A glutamine projects from a helix of the target, a C40 family peptidase from Enterobacterales, offering an amide that can both donate and accept hydrogen bonds. The binder facing it is a nanobody, numbered sequentially along its chain.

Target: MNDDILTHAKRCTPAESCGYVVKTAFETVYLPCENISAEPGMYFRMSPEDYIRASFLGEVVALVHSHPGDGGQPYLSTVDRTLQIQSGLDWWLVSDERIHKFRCVPHLTGRQFEHGVTD

Starting binder: EVQLVESGGGLVQPGGSLRLSCTTSTSVSSLLLTGWYRQAPGKQRELVASIAINGFTNYADSMKGRFTISRDNARNTVFLEMNNLTTEDTAVYYCNAKLIRSRDSLDDYWGQGTQVTVSS

The predicted pose of the binder on its target:
């Protein structure tokens, strides 16, 4: 599974890779998805159809994306974090051929929405 | 600057239904996150439902099965369908939108709110 994630991220470079980790009745698998963003070197966007397909395969337990190249930061951007909170999923990030795992913490999720009104 | 205009609030009996609308001044399909919050008297503002740019929806646990968020990209409008309303749903409902300013910065926009009152 981890080799599939790293291989997909490398293949997509300089674009961001994206996909889902899905727990089936018998195994946990990586489902690679197309990045449909207009700026795939900076952002990722996934189709609703890919999420539906993943959810029919099993329990979606994580979203995976990559930060390619020398500018690849090993942490979630504000945009990423906002989408993570929205998704309610753990997010895994590929940076420098490593997988970094970020949990979606429900308490911080609710508190973060409460504080976002003060910009 | 994004302007948000809510409509559809009003008075309804318990068990009734309402549909709230939020019309945006920019393309709703380009907003990172659009959603509904509510604030009852003496309480903190709380999330009701949101819809992300990729179509994912999120609901507060107490709203699941009763409320539905959707969007109409052609009309630049986000809807909240509220069913089986109770007096505990009485609040001012606010539309919210988040627009990407940069990778690490968002602009956060709010409507003026629309009153929903559930009363026998």
């Amino acid at each position: 599974m981890n080799d599939d994630i790293l291989t997909h991220a490398k293949r997509c470079t300089p674009a961001e890779s994206c996909g889902y980790v899905v727990k089936t009745a018998f195994e946990t698998v990586y489902l690679p998805c197309e990045n449909i963003s207009a700026e795939p070197g900076m952002y990722f966007r996934m189709s609703p159809e890919d999420y539906i397909r993943a959810s029919f395969l099993g329990e979606v337990v994580a979203l995976v994306h990559s930060h390619p190249g020398d500018g690849g930061q090993p942490y979630l951007s504000t945009v990423d974090r906002t989408l993570q909170i929205q998704s309610g999923l753990d997010w895994w990030l590929v940076s420098d051929e490593r997988i970094h795992k970020f949990r979606c913490v429900p308490h911080l999720t609710g508190r973060q929405f409460e504080h976002g009104v003060t910009d | 600057e994004v302007q948000l205009v809510e409509s559809g609030g009003g008075l309804v009996q318990p068990g009734g239904s309402l549909r709230l609308s939020c019309t945006t001044s920019t393309s709703v399909s380009s907003l990172l996150l659009t959603g509904w919050y509510r604030q009852a008297p003496g309480k903190q503002r709380e999330l009701v439902a949101s819809i992300a740019i990729n179509g994912f929806t999120n609901y507060a646990d107490s709203m699941k099965g009763r409320f539905t968020i959707s969007r109409d990209n052609a009309r630049n409008t986000v809807f909240l369908e509220m069913n089986n309303l109770t007096t505990e749903d009485t609040a001012v409902y606010y539309c919210n939108a988040k627009l990407i300013r940069s990778r690490d910065s968002l602009d956060d926009y709010w409507g003026q709110g629309t009153q929903v009152t559930v009363s026998s």

All structures and binding outcomes here come from computation, not experiment. That glutamine is target Q86, and the binder starts with L33, S50, A52 and F56 around it, while CDR3 reaches target S77, T78, V79 and T82. Each round mutates the template, meaning the best binder so far, and is judged against it.

Q: What happens with S50F in CDR2 and L106Y in CDR3?

A: The pair is predicted to be deleterious, though with some doubt. In the template, S50 hydrogen-bonds to target Q86 through backbone and side chain, and L106 packs against target T78 and T82. The variant has no reliable pose, so new contacts are unknown, but phenylalanine cannot replace serine's hydroxyl.

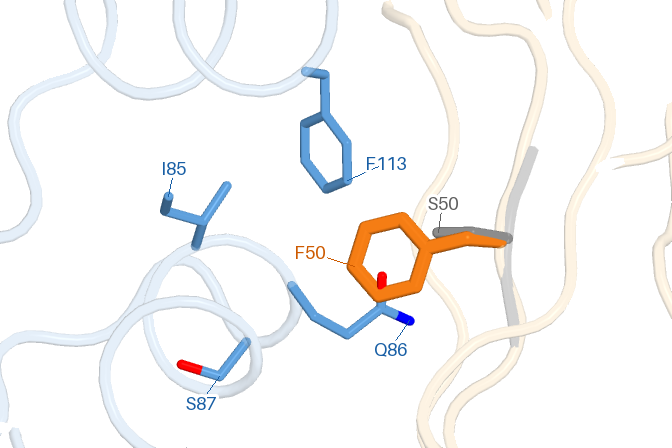
S50F overlaid on the template's pose near target I85, Q86, S87 and F113, with the old side chain gray, the new one orange and target residues blue. In every panel, a dashed line is a polar contact in that particular model; a bond that most other predictions lack is treated as absent in the text.

Q: How does L32F in CDR1 fare alongside S50H?

A: The prediction is deleterious. Binder L32 rests on the target's helical V79, T82 and L83, a surface suited to an aliphatic side chain. Either new ring might crowd the helix, but the model cannot place this variant with confidence.

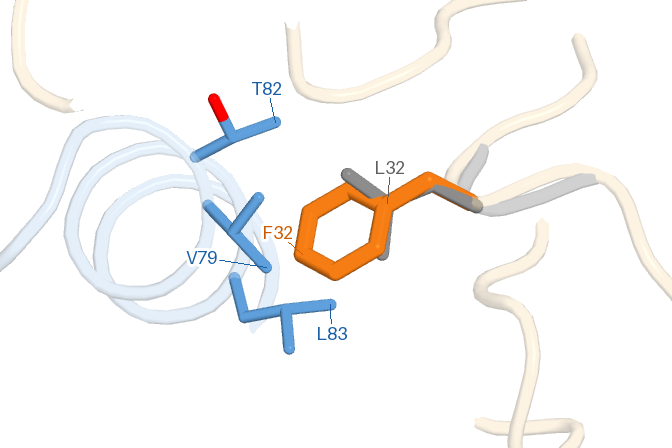
L32F on the template's pose, beside target V79, T82 and L83.

Q: What about S50I with D108G in CDR3?

A: These mutations are predicted to be deleterious. Binder D108 has no stable target contact, whereas isoleucine removes the hydroxyl that S50 offers target Q86. That makes S50I the likelier cause, although glycine could loosen CDR3 and no dependable pose settles it.

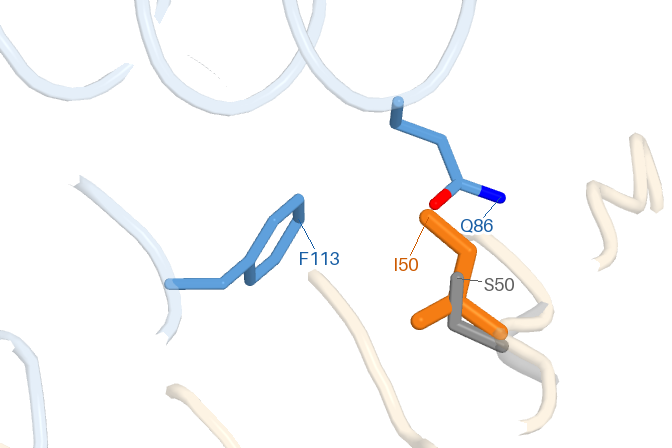
S50I overlaid near target Q86 and F113.

Q: What follows from A52S and I53T, neighbours in CDR2?

A: A deleterious effect is predicted. Binder A52 packs against target Q86, and I53 against target R45, whose long stem can support a hydrophobic partner. Both mutations put hydroxyls where nonpolar contacts were, a possible cost, and the binding mode becomes uncertain.

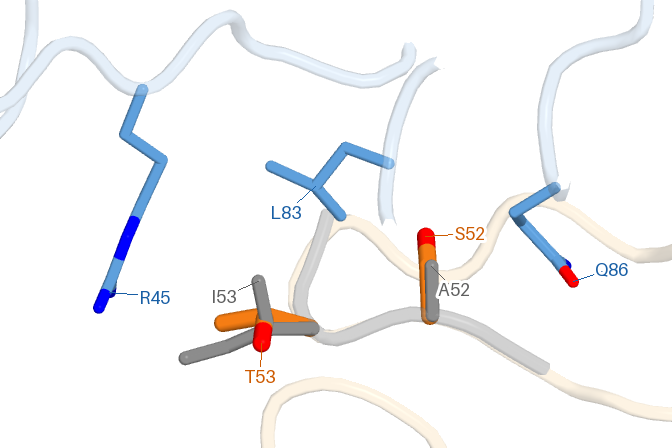
I53T and A52S on the template's pose, with target R45, L83 and Q86.

Q: How do A52N and the CDR3 mutation S105T compare with the template?

A: They are predicted to be deleterious. Binder S105 only grazes target T78, while A52 lies against target Q86, where extra bulk may fit poorly. No trustworthy pose shows what either replacement does.

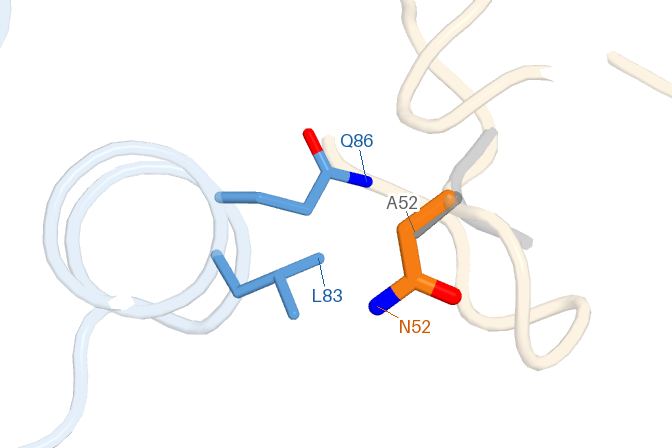
A52N overlaid beside target L83 and Q86.

Q: What does S50P do with S105R?

A: This combination is predicted to be deleterious, and its placement is unresolved. Proline lacks both a hydroxyl and a backbone NH, making it a poor substitute for S50 as a partner to target Q86. Arginine also brings bulk and charge near target T78. The template remains the starting binder.

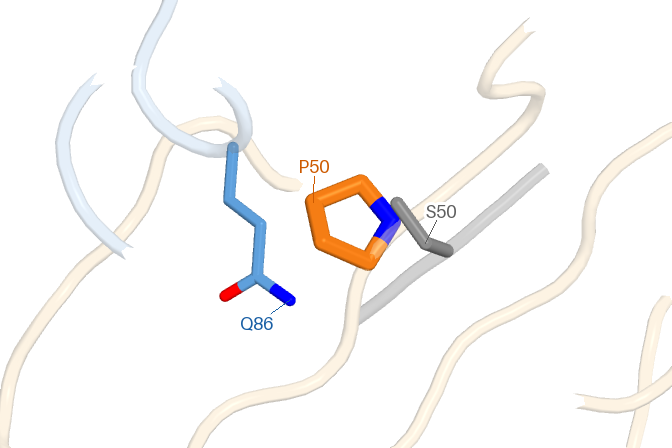
S50P with target Q86.

Q: What is the effect of L33F in CDR1 and F56I in CDR2?

A: The model predicts a deleterious change. Binder L33 packs on target Q86, while F56 lies against target Y51 and bonds to Q86 through its backbone. With no firm pose, crowding at 33 and loss of the ring at 56 are both plausible explanations.

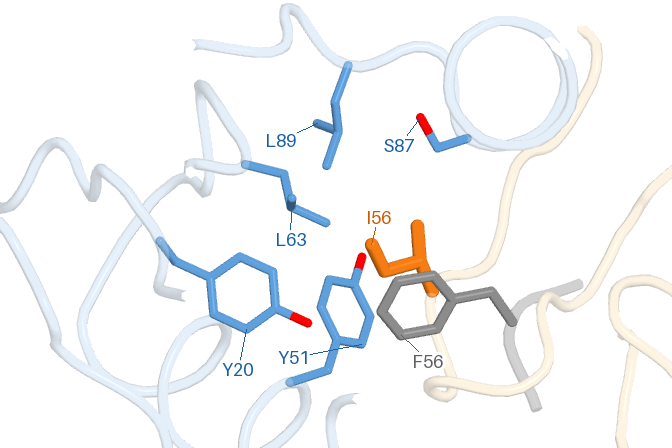
F56I among target Y20, Y51, L63, S87 and L89.

Q: And T57A with Y59Q, further along CDR2?

A: The pair is predicted to be beneficial and becomes the template. Binder position 57 only brushes target Q86 before and after, and 59 has no steady contact in either form. The pose shifts, however: binder N58 gains a hydrogen bond to the Q86 backbone, while A52 loses its packing on Q86. The benefit appears indirect and cannot be assigned to either mutation alone.

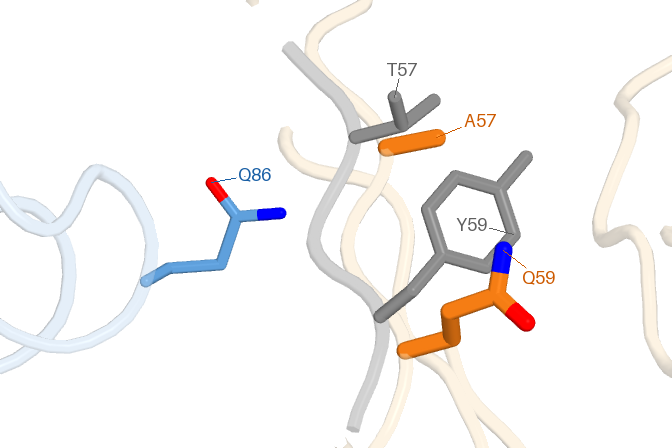
T57A and Y59Q with target Q86.

Q: Where do N58V in CDR2 and D104N in CDR3 lead?

A: They are predicted to be strongly deleterious, leaving no credible pose. Valine cannot make the side-chain bond from N58 to the backbone of target Q86. Binder D104 hydrogen-bonds with target T78, including its backbone; asparagine keeps the shape but loses the charge, which may weaken that link.

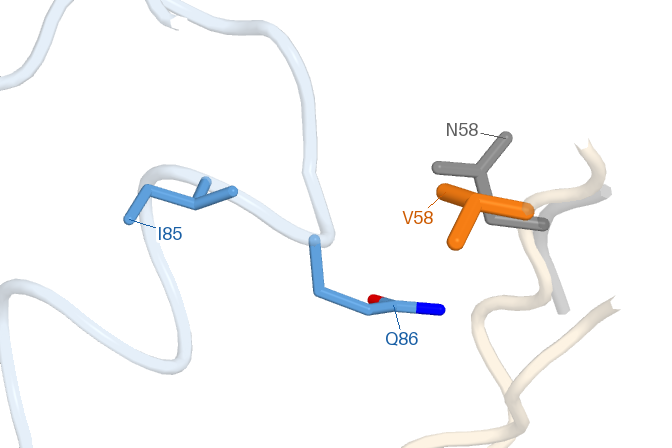
N58V on the template's pose, near target I85 and Q86.

Q: What if N58V is paired with I53M?

A: The predicted effect is strongly deleterious. Methionine replaces the branched side chain resting on target R45 with a flexible one, and the amide at binder 58 is again absent. No pose is secure, but the repeated loss suggests that N58 matters.

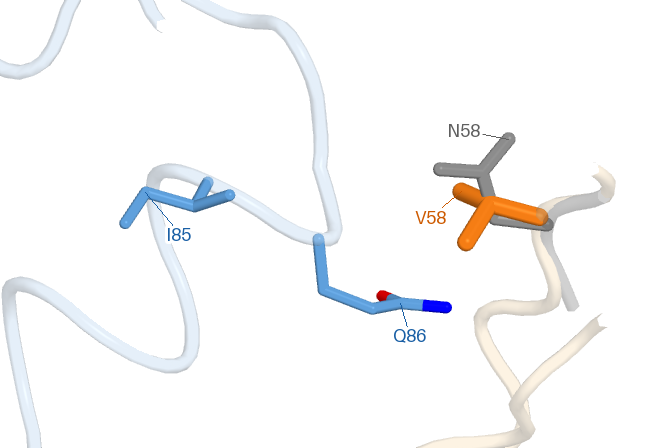
N58V overlaid beside target I85 and Q86.

Q: How does D104N fare with L106F?

A: It is predicted to be strongly deleterious in this pairing too. Both mutations alter CDR3 where it meets the helix bearing target T78 and T82, removing a charge and replacing leucine with a broader ring. Without a convincing pose, their effects cannot be separated.

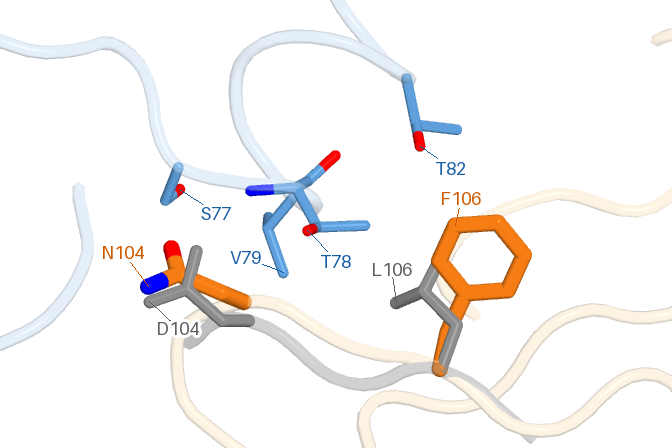
L106F and D104N on the template's pose, with target S77, T78, V79 and T82.

Q: What comes of A52N with N54L, both in CDR2?

A: The outcome is predicted to be deleterious. Binder A52 only skims target L83 and Q86, whereas N52 packs on both and hydrogen-bonds to Q86. Binder N54 grazes target M46 and P48, whereas L54 packs on target R45. These closer contacts do not explain the loss, and the template stands.

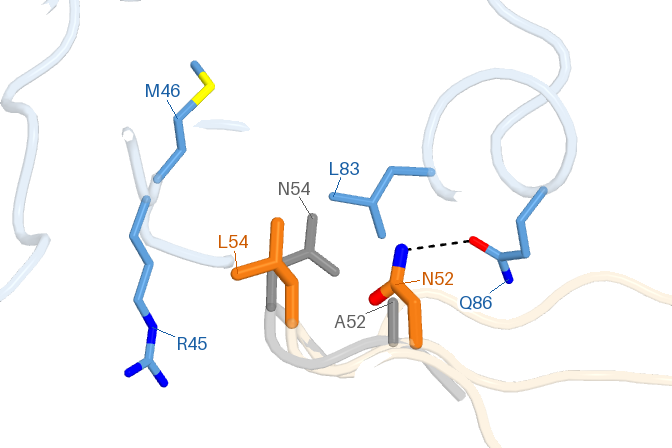
N54L and A52N with target R45, M46, L83 and Q86.

Q: What about F56L with I100T in CDR3?

A: A strongly deleterious result is predicted. Binder F56 packs on target Y51, and I100 on target Y43 and V79. Both replacements offer less hydrophobic surface, which may be why no well-defined pose emerges.

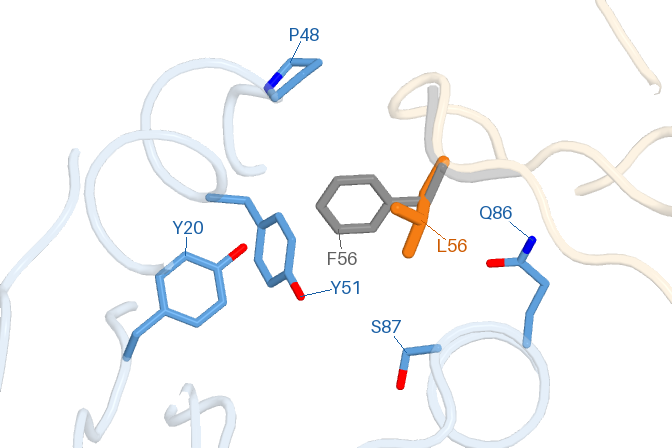
F56L overlaid among target Y20, P48, Y51, Q86 and S87.

Q: What happens when I51L in CDR2 accompanies N54L?

A: Together they are predicted to be strongly beneficial, and both enter the template. Binder 51 still only brushes target Q86, but L54 now packs against target F44, R45, M46 and L83, a largely nonpolar patch that suits leucine. The pose shifts, and binder F56 gains target Y20, L63 and L89, while binder L32 loses target T82 and binder L106 loses target T78.

Broader hydrophobic burial probably outweighs those losses. Since N54L was predicted to be deleterious alongside A52N, its value seems to depend on its neighbours.

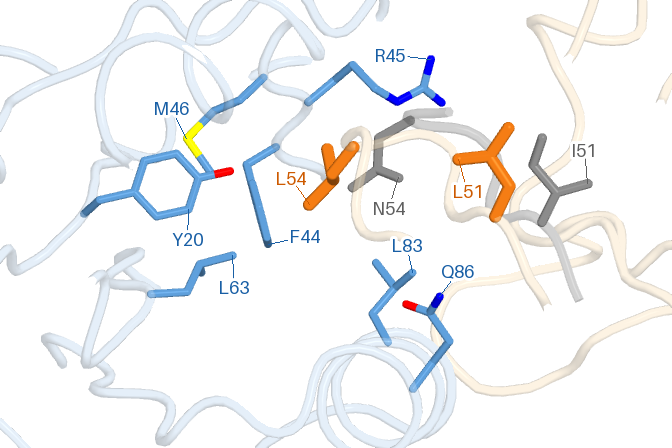
N54L and I51L with target Y20, F44, R45, M46, L63, L83 and Q86.

Q: How do A52P and S102N in CDR3 affect this template?

A: They are predicted to be strongly deleterious. Binder A52 lightly touches target L83 and Q86, and S102 lightly touches target Y43 and V79. Such slight contacts explain little, and the variant cannot be placed reliably; proline might distort CDR2.

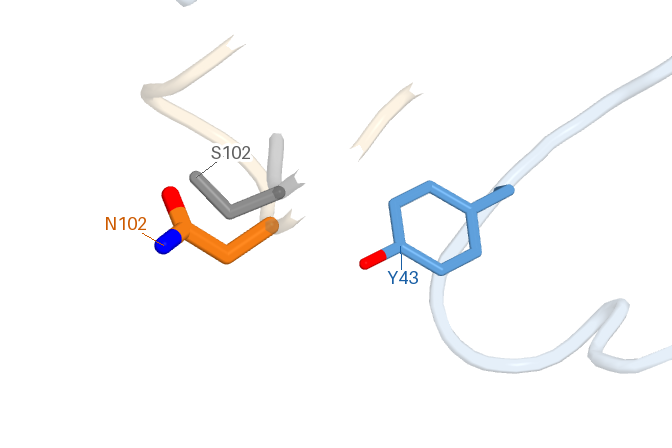
S102N beside target Y43.

Q: What does A52L do together with D104N?

A: The prediction is strongly deleterious, with no settled pose. Leucine may crowd target L83 and Q86. Binder D104 now bonds to both the backbone and side chain of target T78, and every pairing that neutralizes it has fared badly, though none tests D104N alone.

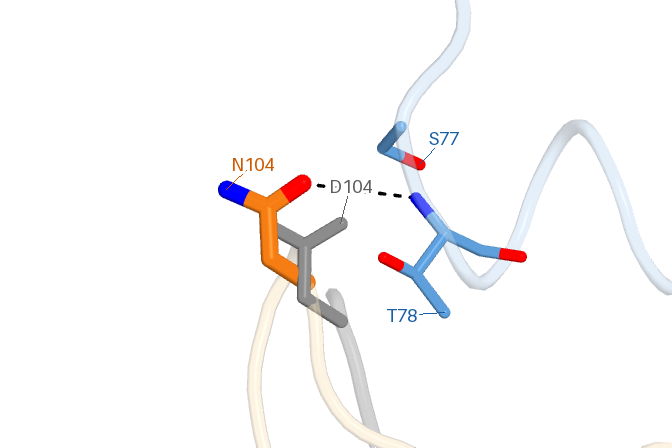
D104N with target S77 and T78.

Q: What results from L32Y with K98H in CDR3?

A: These are predicted to be strongly deleterious. Binder L32 packs on target V79 and L83, while K98 just reaches target T82. The pose is uncertain, but as with L32F, an aromatic ring may fit the helix less well than leucine.

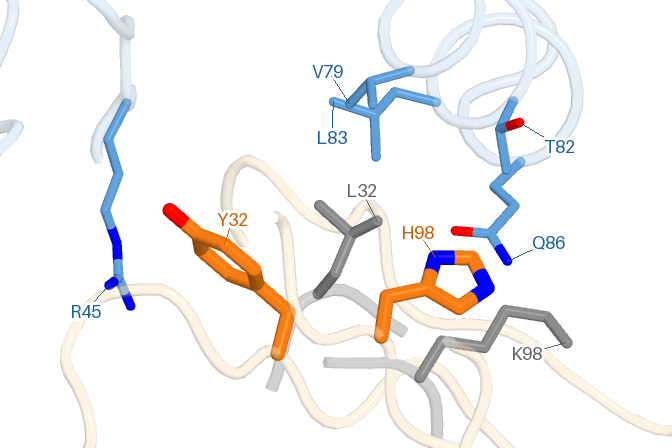
L32Y and K98H with target R45, V79, T82, L83 and Q86.

Q: What about L51Y and L54Y in CDR2?

A: The two tyrosines are predicted to be deleterious. Binder Y51 still only grazes target Q86. Y54 keeps leucine's packing partners, adds target L63 and hydrogen-bonds to the backbone of target F44, but binder N58 loses its packing on Q86. The extra bulk may disturb CDR2, though the contacts give no clear answer.

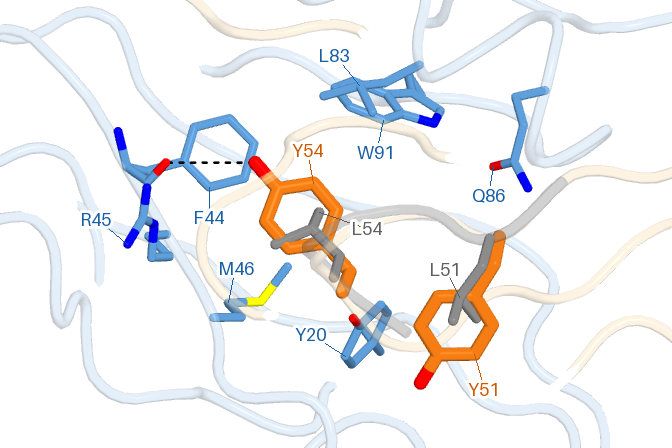
L54Y and L51Y with target Y20, F44, R45, M46, L83, Q86 and W91.

The best design carries I51L, N54L, T57A and Y59Q. It has a confidently modelled interface and is predicted to bind far better than the starting binder.

Final binder: EVQLVESGGGLVQPGGSLRLSCTTSTSVSSLLLTGWYRQAPGKQRELVASLAILGFANQADSMKGRFTISRDNARNTVFLEMNNLTTEDTAVYYCNAKLIRSRDSLDDYWGQGTQVTVSS

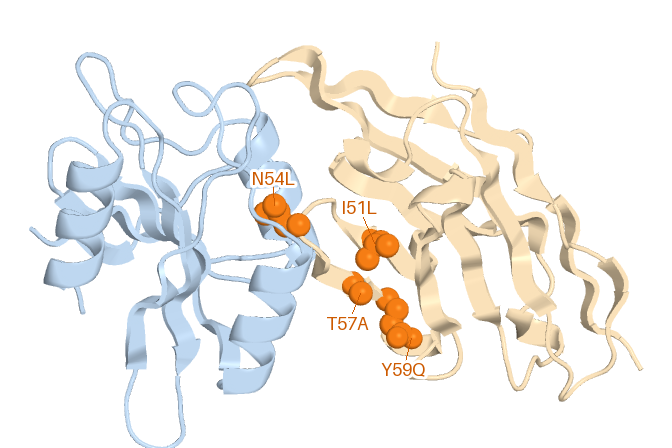
The final complex, with the target pale blue, the binder pale orange and side chains that differ from the start as orange spheres.

The predictions favor a binder that surrounds target Q86 with compact polar partners, S50 and N58, supported by packing from L33 and the backbone of F56. Beside these, they favor hydrophobic coverage: leucine at binder 54 against target F44, R45, M46 and L83, isoleucine at 53 on R45, and phenylalanine at 56 among target Y20, Y51, L63, S87 and L89.

Around target V79, the favored side chains are aliphatic: binder L32, I100 and L106. Binder D104 holds target T78. Binder R103, never mutated, forms a salt bridge with target E16 and hydrogen bonds with target M42, S77 and V79.

The predictions argue against replacing S50, N58 or D104, enlarging A52, shrinking F56, or putting aromatic rings at binder 32 and 106. Because all mutations came in pairs, these preferences are inferences. Added contacts alone are no guarantee: the designs the model favors gain packing while keeping their polar links to target Q86 and T78.